# Mutating a minibinder against HxlR

The target is the bacterial HTH-type transcriptional activator HxlR.

Target sequence: MKQKIPPACPMDSILRLLMGPWTTYILWVLSDGGPQRFGALKRAVPGISTRVLTERLRMLQAAGVIWRDQTQTIPPAVTYGLTERGDDLRQVLESLGEVAQRWQSEGAFETVDVAAE

Starting sequence of the 94-residue minibinder: QNLSKEEIIELLSRLRRLAEEGKLSPELRAKAMFAVGNLAIRESDPQITQVIDKFMEALGEDADFPVDEPLSEEEIQRRLREVLREVEEVEAAQ

Here is the predicted structure of the unmutated complex.
């Protein structure tokens, strides 16, 4: 008799954490640029709203992927960075970046070029 | 009294202008960021979220949301009203 219940897959778990264009992009910005203030992250991730960025950062912090540091100054300064767990993703994100650059050079992301004759 | 949608949009616009002019004291900036950050977490109205985003742009790379725990809507309103009163004081002193 065959069991059709698949075992839990660690790949499925990590992909669910990373799913969504903004989540992976936020992690890439933190990986490439190091620790960032909220406003700097928002500027670096085109199109993200304050609400969505806040939600994503809280989710990533709860998963132990990023840390959050808040100073006791007035106003407080808040900085986000990769934890050791989050830093495990650095090589993955670099590899993804290399693929993205290669595909761009191959025209995979181009819209129709109306001016091309 | 609770601020209406229009009053919240106006407050955020006034905060944006004060930020652009460099007229937010460190204390008022902290209060505004706390109240607005809590508002941003709960708010889904596009007009309000857009104005929140413009305020955050005016704060620049120093924009921070020092909020770890969500506030109730009632508490957010109270803090927005406190921020409004302080904005009025800054504007009256000009």
């Amino acid at each position: 008799m065959k069991q059709k219940i698949p075992p839990a897959c660690p790949m499925d778990s990590i992909l669910r954490l990373l799913m969504g264009p903004w989540t992976t992009y936020i992690l890439w910005v933190l990986s490439d640029g190091g620790p960032q203030r909220f406003g700097a992250l928002k500027r670096a991730v085109p199109g993200i709203s304050t609400r969505v960025l806040t939600e994503r950062l809280r989710m990533l912090q709860a998963a132990g992927v990023i840390w959050r540091d808040q100073t006791q100054t007035i106003p407080p300064a808040v900085t986000y960075g990769l934890t050791e767990r989050g830093d495990d993703l650095r090589q993955v994100l670099e590899s993804l970046g290399e693929v993205a650059q290669r595909w761009q050079s191959e025209g995979a992301f181009e819209t129709v070029d109306v001016a091309a004759e | 009294q609770n601020l209406s949608k229009e009053e919240i949009i106006e407050l955020l616009s006034r905060l944006r202008r004060l930020a652009e002019e460099g007229k937010l004291s460190p204390e008022l900036r902290a209060k505004a960021m706390f109240a607005v950050g809590n508002l941003a977490i709960r708010e889904s109205d596009p007009q309000i979220t857009q104005v929140i985003d413009k305020f955050m742009e005016a704060l620049g790379e120093d924009a921070d949301f020092p909020v770890d725990e969500p506030l109730s809507e009632e508490e957010i309103q109270r803090r927005l009203r406190e921020v409004l009163r302080e904005v009025e004081e800054v504007e009256a002193a000009q």

The site on the target combines helical residues (including Phe38, Gly39, Lys42, Thr50 and Arg58), strand residues (Arg68, Gln70 and Val78) and loop residues (Arg37, Ser49 and Ile74 to Ala77). It thus presents basic side chains alongside nonpolar patches. The starting binder meets it with helix 2, helix 3 and the loop that follows them.

All structures and effects on binding described here are inferred by computation, not observed in experiments. Each variant is compared with the parent sequence, meaning the best design up to that point.

## 1. p.Glu57Asn

Glu57, in binder helix 3, has no steady contact with the target, and this mutation makes it shorter and neutral. The predicted affinity of the variant, set against the parent sequence, comes out about even.

Asn57 forms a hydrogen bond with target Lys42. Elsewhere, the backbone of binder Glu43 bonds to target Arg51, and binder Phe65 meets target Thr54. Added contacts evidently need not add up to a better design, and the mutation is not kept.

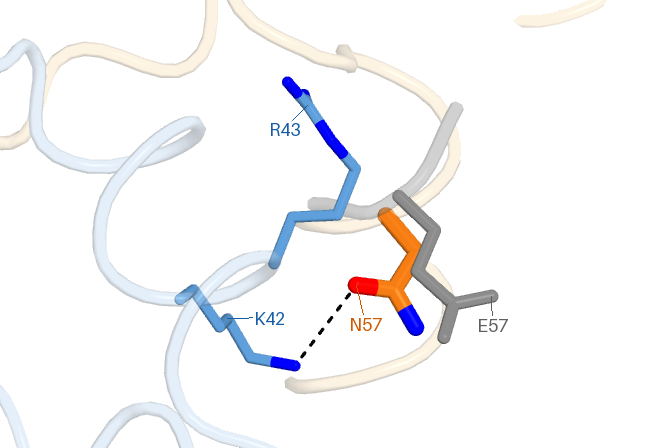
The p.Glu57Asn mutation, with the old side chain in gray, the new one in orange, and target Lys42 and Arg43 in blue. Each close-up shows one of several predicted models, with close polar atoms joined by dashes; only those that persist from model to model count as bonds in the text.

## 2. p.Ala63Arg

Ala63 lies in the binder loop, where its backbone forms a hydrogen bond with the backbone of target Gly39. With arginine here, predicted engagement of the target wanes.

The variant cannot be placed reliably on the target, so its contacts are unknown. A long, positive side chain probably fits poorly where two backbones approach closely on a basic surface. Ala63 stays.

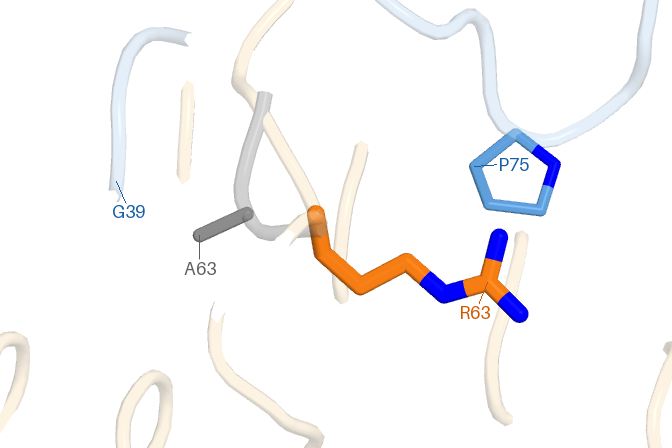
The p.Ala63Arg mutation, with target Gly39 and Pro75.

## 3. p.Pro66Tyr

Pro66, in the binder loop, rests against target Gln70 and Pro76. The predicted outcome of p.Pro66Tyr for engagement of the target is essentially no change.

Tyr66 leans on target Arg68 instead. Nearby contacts shift: binder Asp64 trades target Ala77 for Phe38, binder Phe65 leaves Phe38, and binder Ala63 loses its bond to target Gly39. Binder Glu43 gains a backbone bond to target Arg51. Gains and losses may cancel, and proline is retained.

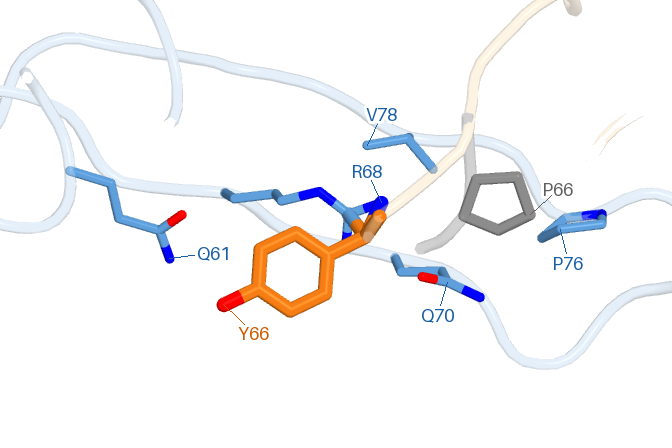
The p.Pro66Tyr mutation, with target Gln61, Arg68, Gln70, Pro76 and Val78.

## 4. p.Ala30Ser

Ala30, in binder helix 2, touches target Pro75, and serine adds a hydroxyl group to it. On evaluation, this binder is predicted to bind about as strongly as the parent sequence.

Ser30 touches the same proline, and the backbone bond from binder Glu43 to target Arg51 appears again. Either small side chain seems to fit, and the mutation is not carried forward.

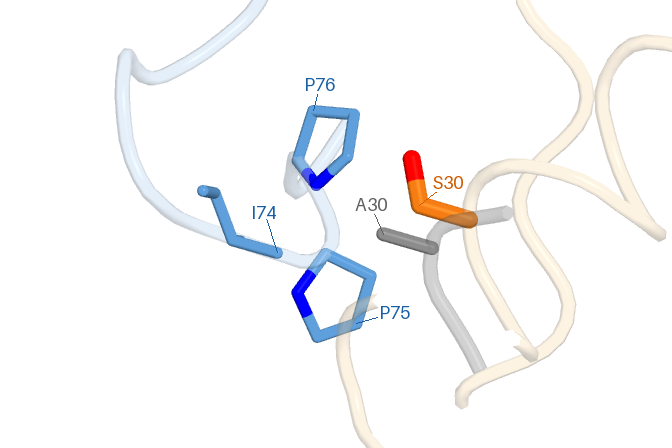
The p.Ala30Ser mutation, with target Ile74, Pro75 and Pro76.

## 5. p.Glu69Asp

Glu69, in the binder loop, only grazes target Arg58. Aspartate keeps its charge on a shorter side chain. In computed affinity, the variant comes out level with the parent sequence.

Asp69 has no lasting target contact, although hydrogen bonds appear from binder Glu43 to target Arg51 and from binder Asp64 to the backbone of target Phe38. Position 69 is probably too peripheral for this shortening to matter, and glutamate remains.

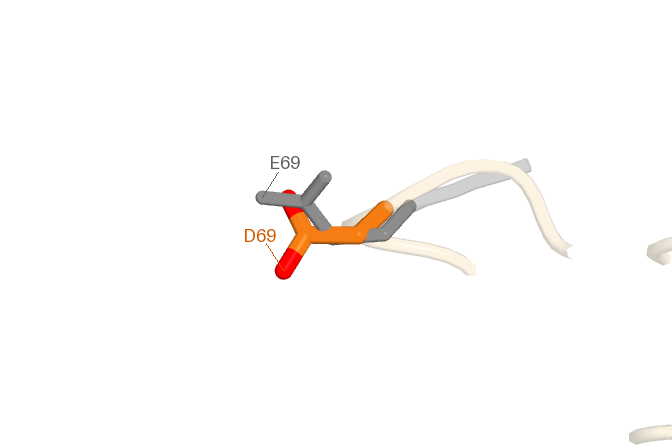
The p.Glu69Asp mutation, with no target residue close enough to be drawn.

## 6. p.Ile41Asp

Ile41, in binder helix 2, lies against target Thr54 and Arg58. Modelled engagement of the target by the aspartate variant weakens.

No dependable bound arrangement emerges. An acid beside an arginine may look attractive, but arginine also has an aliphatic stem, and threonine a methyl group. Aspartate likely gives up packing against these surfaces while being costly to strip of water. Ile41 is kept.

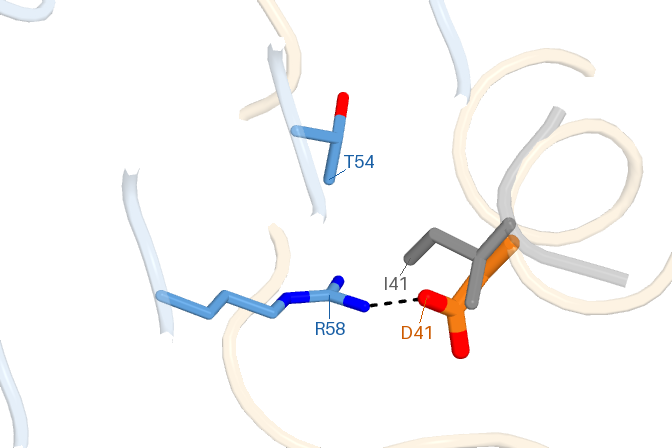
The p.Ile41Asp mutation, with target Thr54 and Arg58.

## 7. p.Asp53His

Asp53, in binder helix 3, forms a salt bridge with target Lys42, sits against target Ser49, and makes hydrogen bonds to the backbone and side chain of target Thr50. The predicted outcome of p.Asp53His for engagement is a loss.

The position of this variant on the target is uncertain. A compact carboxylate can pair with lysine and accept hydrogen bonds at once, a combination that a larger, mostly neutral imidazole probably cannot reproduce. Asp53 stays.

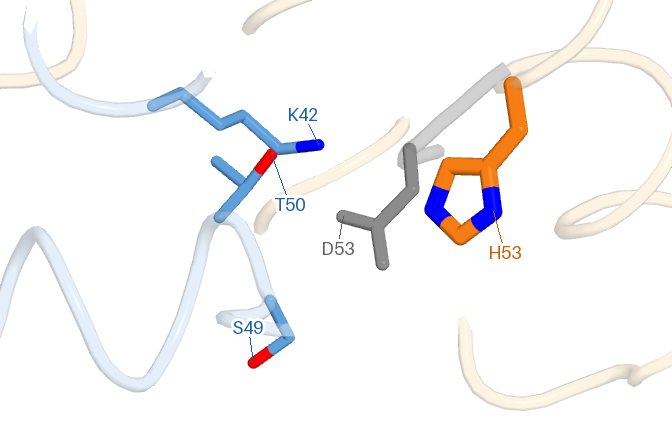
The p.Asp53His mutation, with target Lys42, Ser49 and Thr50.

## 8. p.Arg29Leu

Arg29, in binder helix 2, lies against target Pro75. Evaluated with leucine here, the binder is predicted to bind more strongly than the parent sequence.

Leu29 touches the same proline, so the contacts alone do not explain the gain. Leucine may be a better partner for the nonpolar ring, and it removes a positive charge from a binder facing a basic site. This variant becomes the parent sequence.

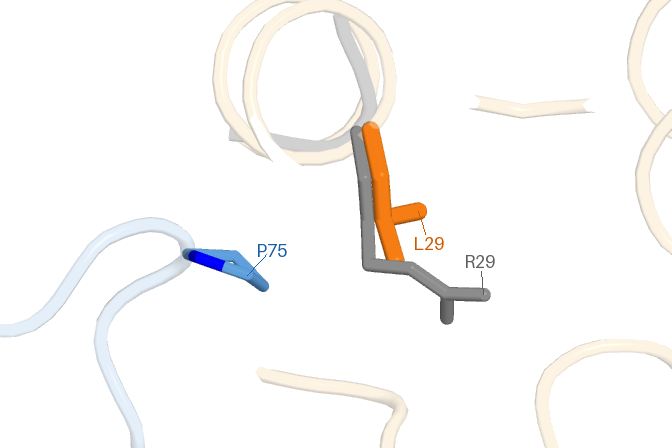
The p.Arg29Leu mutation, with target Pro75.

## 9. p.Pro26Phe

Pro26, early in binder helix 2, contacts target Ile74. The predicted affinity of the phenylalanine variant comes out far behind that of the parent sequence.

There is no trustworthy model of its contacts. Proline often suits the first turn of a helix, and the much larger aromatic ring may disturb that turn or crowd the target loop. The mutation is discarded.

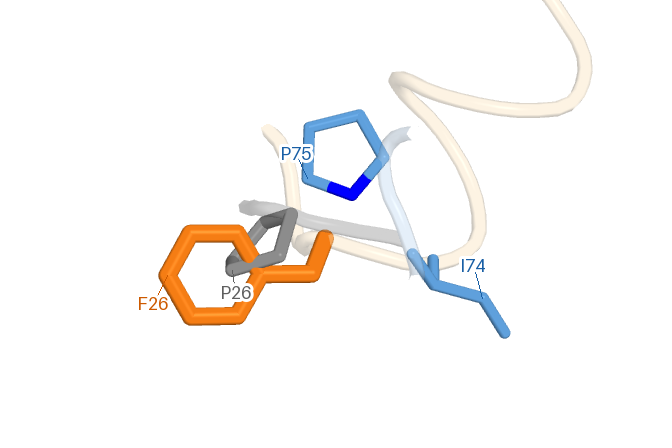
The p.Pro26Phe mutation, with target Ile74 and Pro75.

## 10. p.Asp64Lys

Asp64, in the binder loop, forms a salt bridge with target Arg37, nestles against target Ala77 and Val78, and makes a hydrogen bond to the Val78 backbone. With lysine in its place, predicted engagement falls sharply.

The variant has no reliable placement. Reversing the charge presumably turns attraction to target Arg37 into repulsion, and the lysine side chain cannot accept a hydrogen bond from a backbone amide. Asp64 is retained.

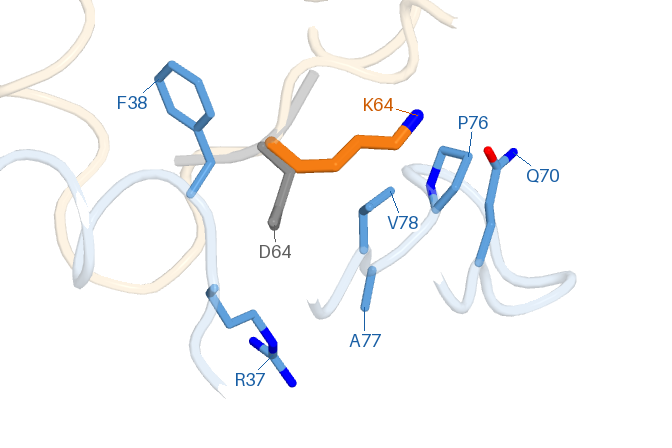
The p.Asp64Lys mutation, with target Arg37, Phe38, Gln70, Pro76, Ala77 and Val78.

## 11. p.Thr49His

Thr49, in binder helix 3, makes only glancing contact with target Ser49. The computed outcome of p.Thr49His for engagement is an improvement.

His49 lies against target Arg51. Binder Phe65 also gains contact with target Thr54, while binder Asp68 loses its salt bridge with target Arg68. The imidazole likely helps by reaching a surface that threonine cannot, and a neutral ring can sit beside arginine without charge repulsion. The mutation joins p.Arg29Leu in the parent sequence.

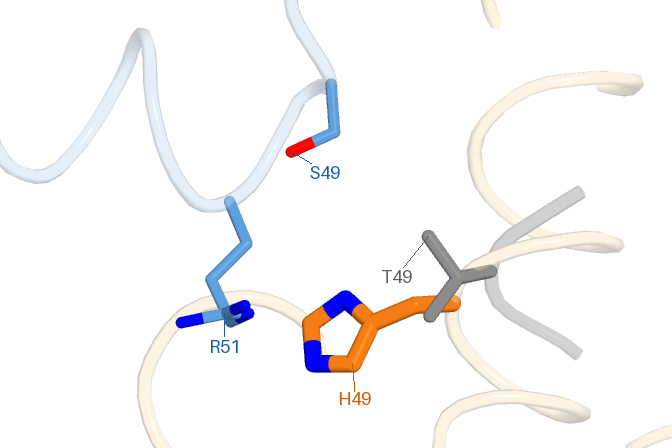
The p.Thr49His mutation, with target Ser49 and Arg51.

## 12. p.Leu12Ile

Leu12, in binder helix 1, has no persistent contact with the target. Evaluated with its isomer isoleucine, the binder is expected to bind more weakly than the parent sequence.

Ile12 makes no steady contact either, so the interface offers no explanation. Branching at the beta carbon may suit the helix or the binder's internal packing less well. Leu12 stays.

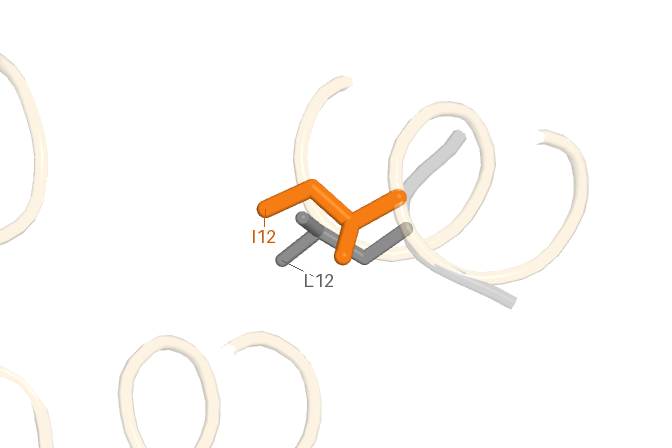
The p.Leu12Ile mutation, with no target residue near enough to be shown.

## 13. p.Ala63Glu

Binder Ala63, whose backbone bonds to that of target Gly39, now receives an acidic side chain. In predicted affinity, this variant comes out far behind the parent sequence.

Glu63 presses against target Gly39, but the backbone hydrogen bond is gone. Binder Asp53 loses contact with target Ser49, while binder Pro70 meets target Arg58. Since arginine and glutamate both fare poorly here, size is a likelier cause than the sign of the charge. Alanine is kept.

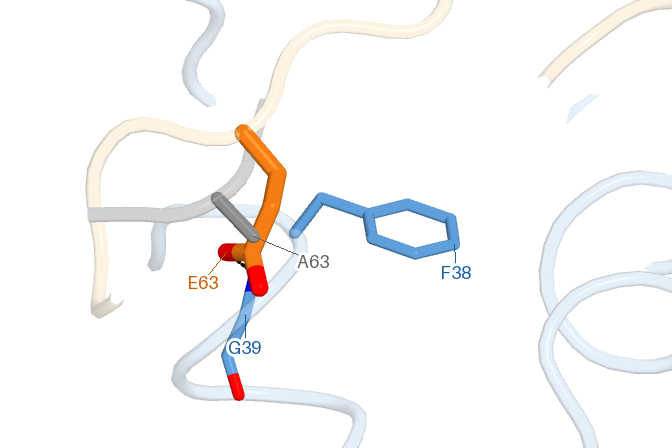
The p.Ala63Glu mutation, with target Phe38 and Gly39.

## 14. p.Phe65Ile

Phe65, in the binder loop, contacts target Phe38, Thr50 and Thr54, and its backbone bonds to target Arg68. Predicted engagement of the target by the isoleucine variant intensifies.

Ile65 keeps the Phe38 contact and the backbone bond but leaves the threonines. Meanwhile, binder Ile41 settles against target Arg58, binder Met56 reaches target Thr50, and binder Glu57 forms a salt bridge with target Lys42. The smaller hydrophobic side chain may let the neighboring helices seat better. The mutation is carried forward.

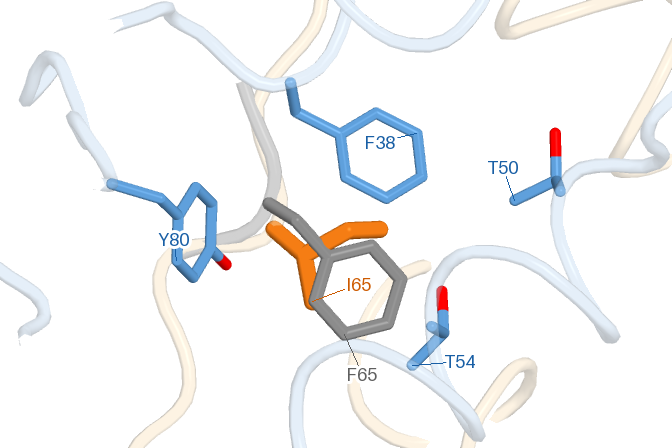
The p.Phe65Ile mutation, with target Phe38, Thr50, Thr54 and Tyr80.

## 15. p.Asp68Gly

In the parent sequence, Asp68 of the binder loop bonds through its backbone to target Arg58. Removing its side chain brings no appreciable change in predicted engagement.

Gly68 makes the same bond, though binder Met33 loses contact with target Pro75. An interaction made by the backbone needs no carboxylate, which probably explains the tolerance. The parent sequence keeps Asp68.

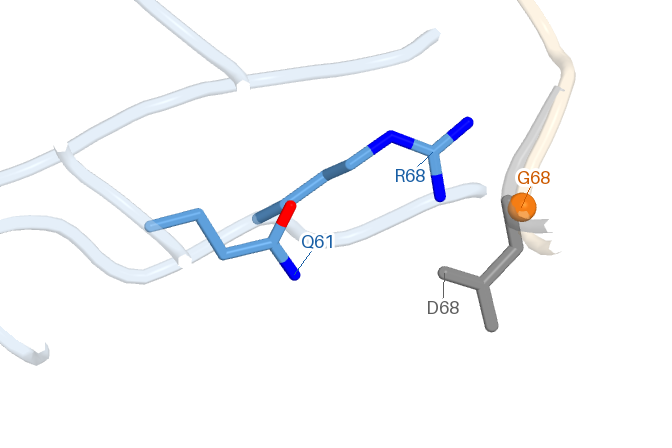
The p.Asp68Gly mutation, with target Gln61 and Arg68.

## 16. p.Ile65Tyr

Binder Ile65 touches target Phe38 and bonds through its backbone to target Arg68. Evaluated with tyrosine here, the binder is predicted to bind far more weakly than the parent sequence.

Tyr65 preserves these interactions and reaches target Thr54, but binder Ile41 parts from target Arg58. As with phenylalanine, an aromatic ring may hinder the seating of helix 2, and the hydroxyl could add a cost for burying a polar group. Ile65 remains.

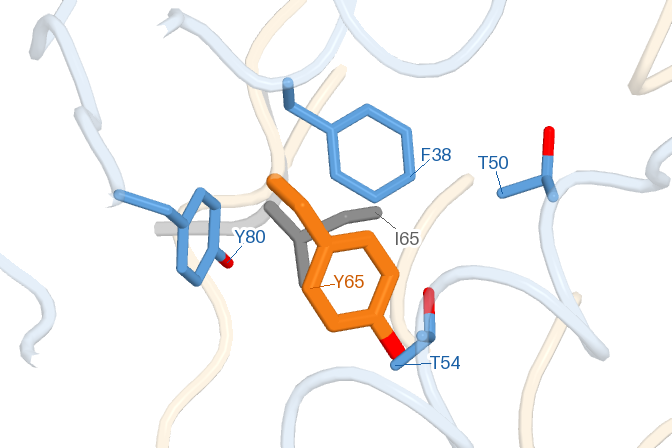
The p.Ile65Tyr mutation, with target Phe38, Thr50, Thr54 and Tyr80.

## 17. p.Glu61Asp

Glu61, in the binder loop, forms a salt bridge with target Arg43 in the parent sequence. The modelled affinity of the aspartate variant comes out about even.

Asp61 maintains the salt bridge, which suggests that the loop or the flexible arginine can absorb the difference in length. The mutation is not adopted.

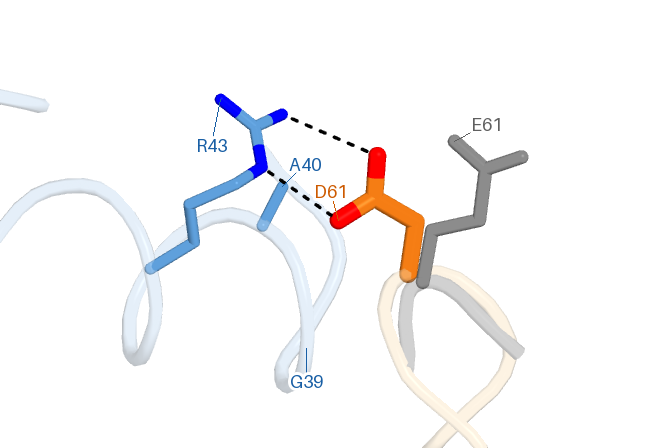
The p.Glu61Asp mutation, with target Gly39, Ala40 and Arg43.

## 18. p.Ile52Val

Ile52, in binder helix 3, rests on target Thr50. With the smaller valine, predicted engagement persists essentially unchanged.

Val52 still reaches the threonine, so the extra carbon of isoleucine appears to contribute little. The parent sequence stands.

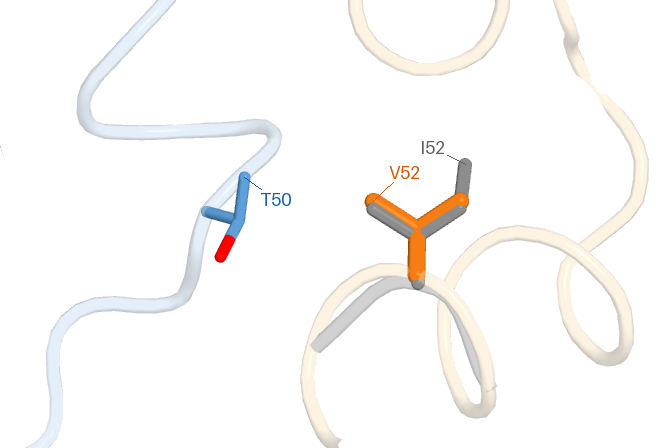
The p.Ile52Val mutation, with target Thr50.

## The final design

The best design overall is p.Arg29Leu + p.Thr49His + p.Phe65Ile. It is predicted to bind far better than the starting sequence, and its interface is modelled with confidence.

Final sequence: QNLSKEEIIELLSRLRRLAEEGKLSPELLAKAMFAVGNLAIRESDPQIHQVIDKFMEALGEDADIPVDEPLSEEEIQRRLREVLREVEEVEAAQ

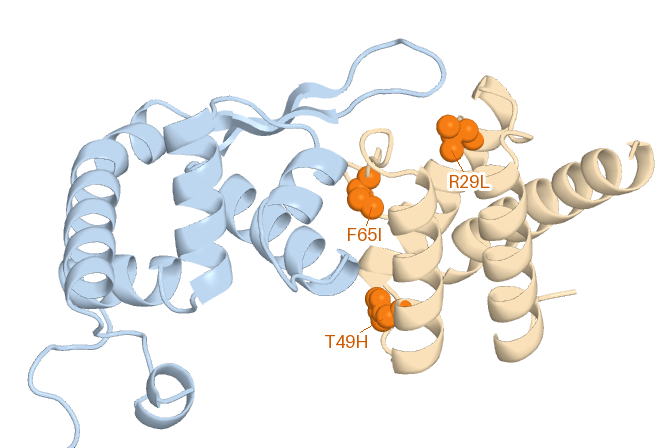
The whole final complex, with the target in pale blue, the binder in pale orange, and the side chains that differ from the start as orange spheres.

## What HxlR wants from a binder

The predictions favor acidic anchors that combine a salt bridge with hydrogen bonding to the target backbone. Binder Asp53 does this at target Lys42 and Thr50, and binder Asp64 at target Arg37 and Val78. Around them, binder Glu57, Glu61 and Asp62 pair with target Lys42, Arg43 and Arg37, respectively, and either acid serves at position 61.

For packing, they favor nonpolar side chains of modest size. Binder Pro26, Leu29, Ala30 and Met33 cover target Ile74 and Pro75, binder Ile41 lies against target Arg58, and binder Met56 and Ile65 meet target Phe38. Histidine at binder position 49 extends the interface to target Arg51, while a small residue at binder position 63 appears to allow the backbone bond to target Gly39. Binder positions 30, 52, 57, 66, 68 and 69 each tolerate the one replacement tried, without predicted gain.

The predictions argue against replacing the anchoring aspartates, and against aromatic rings at binder positions 26 and 65, long charged side chains at 63, aspartate at 41 and isoleucine at 12. Although the site is basic, they do not reward negative charge everywhere: the favored binder places acids where they have specific partners and keeps side chains compact where the two proteins approach closely.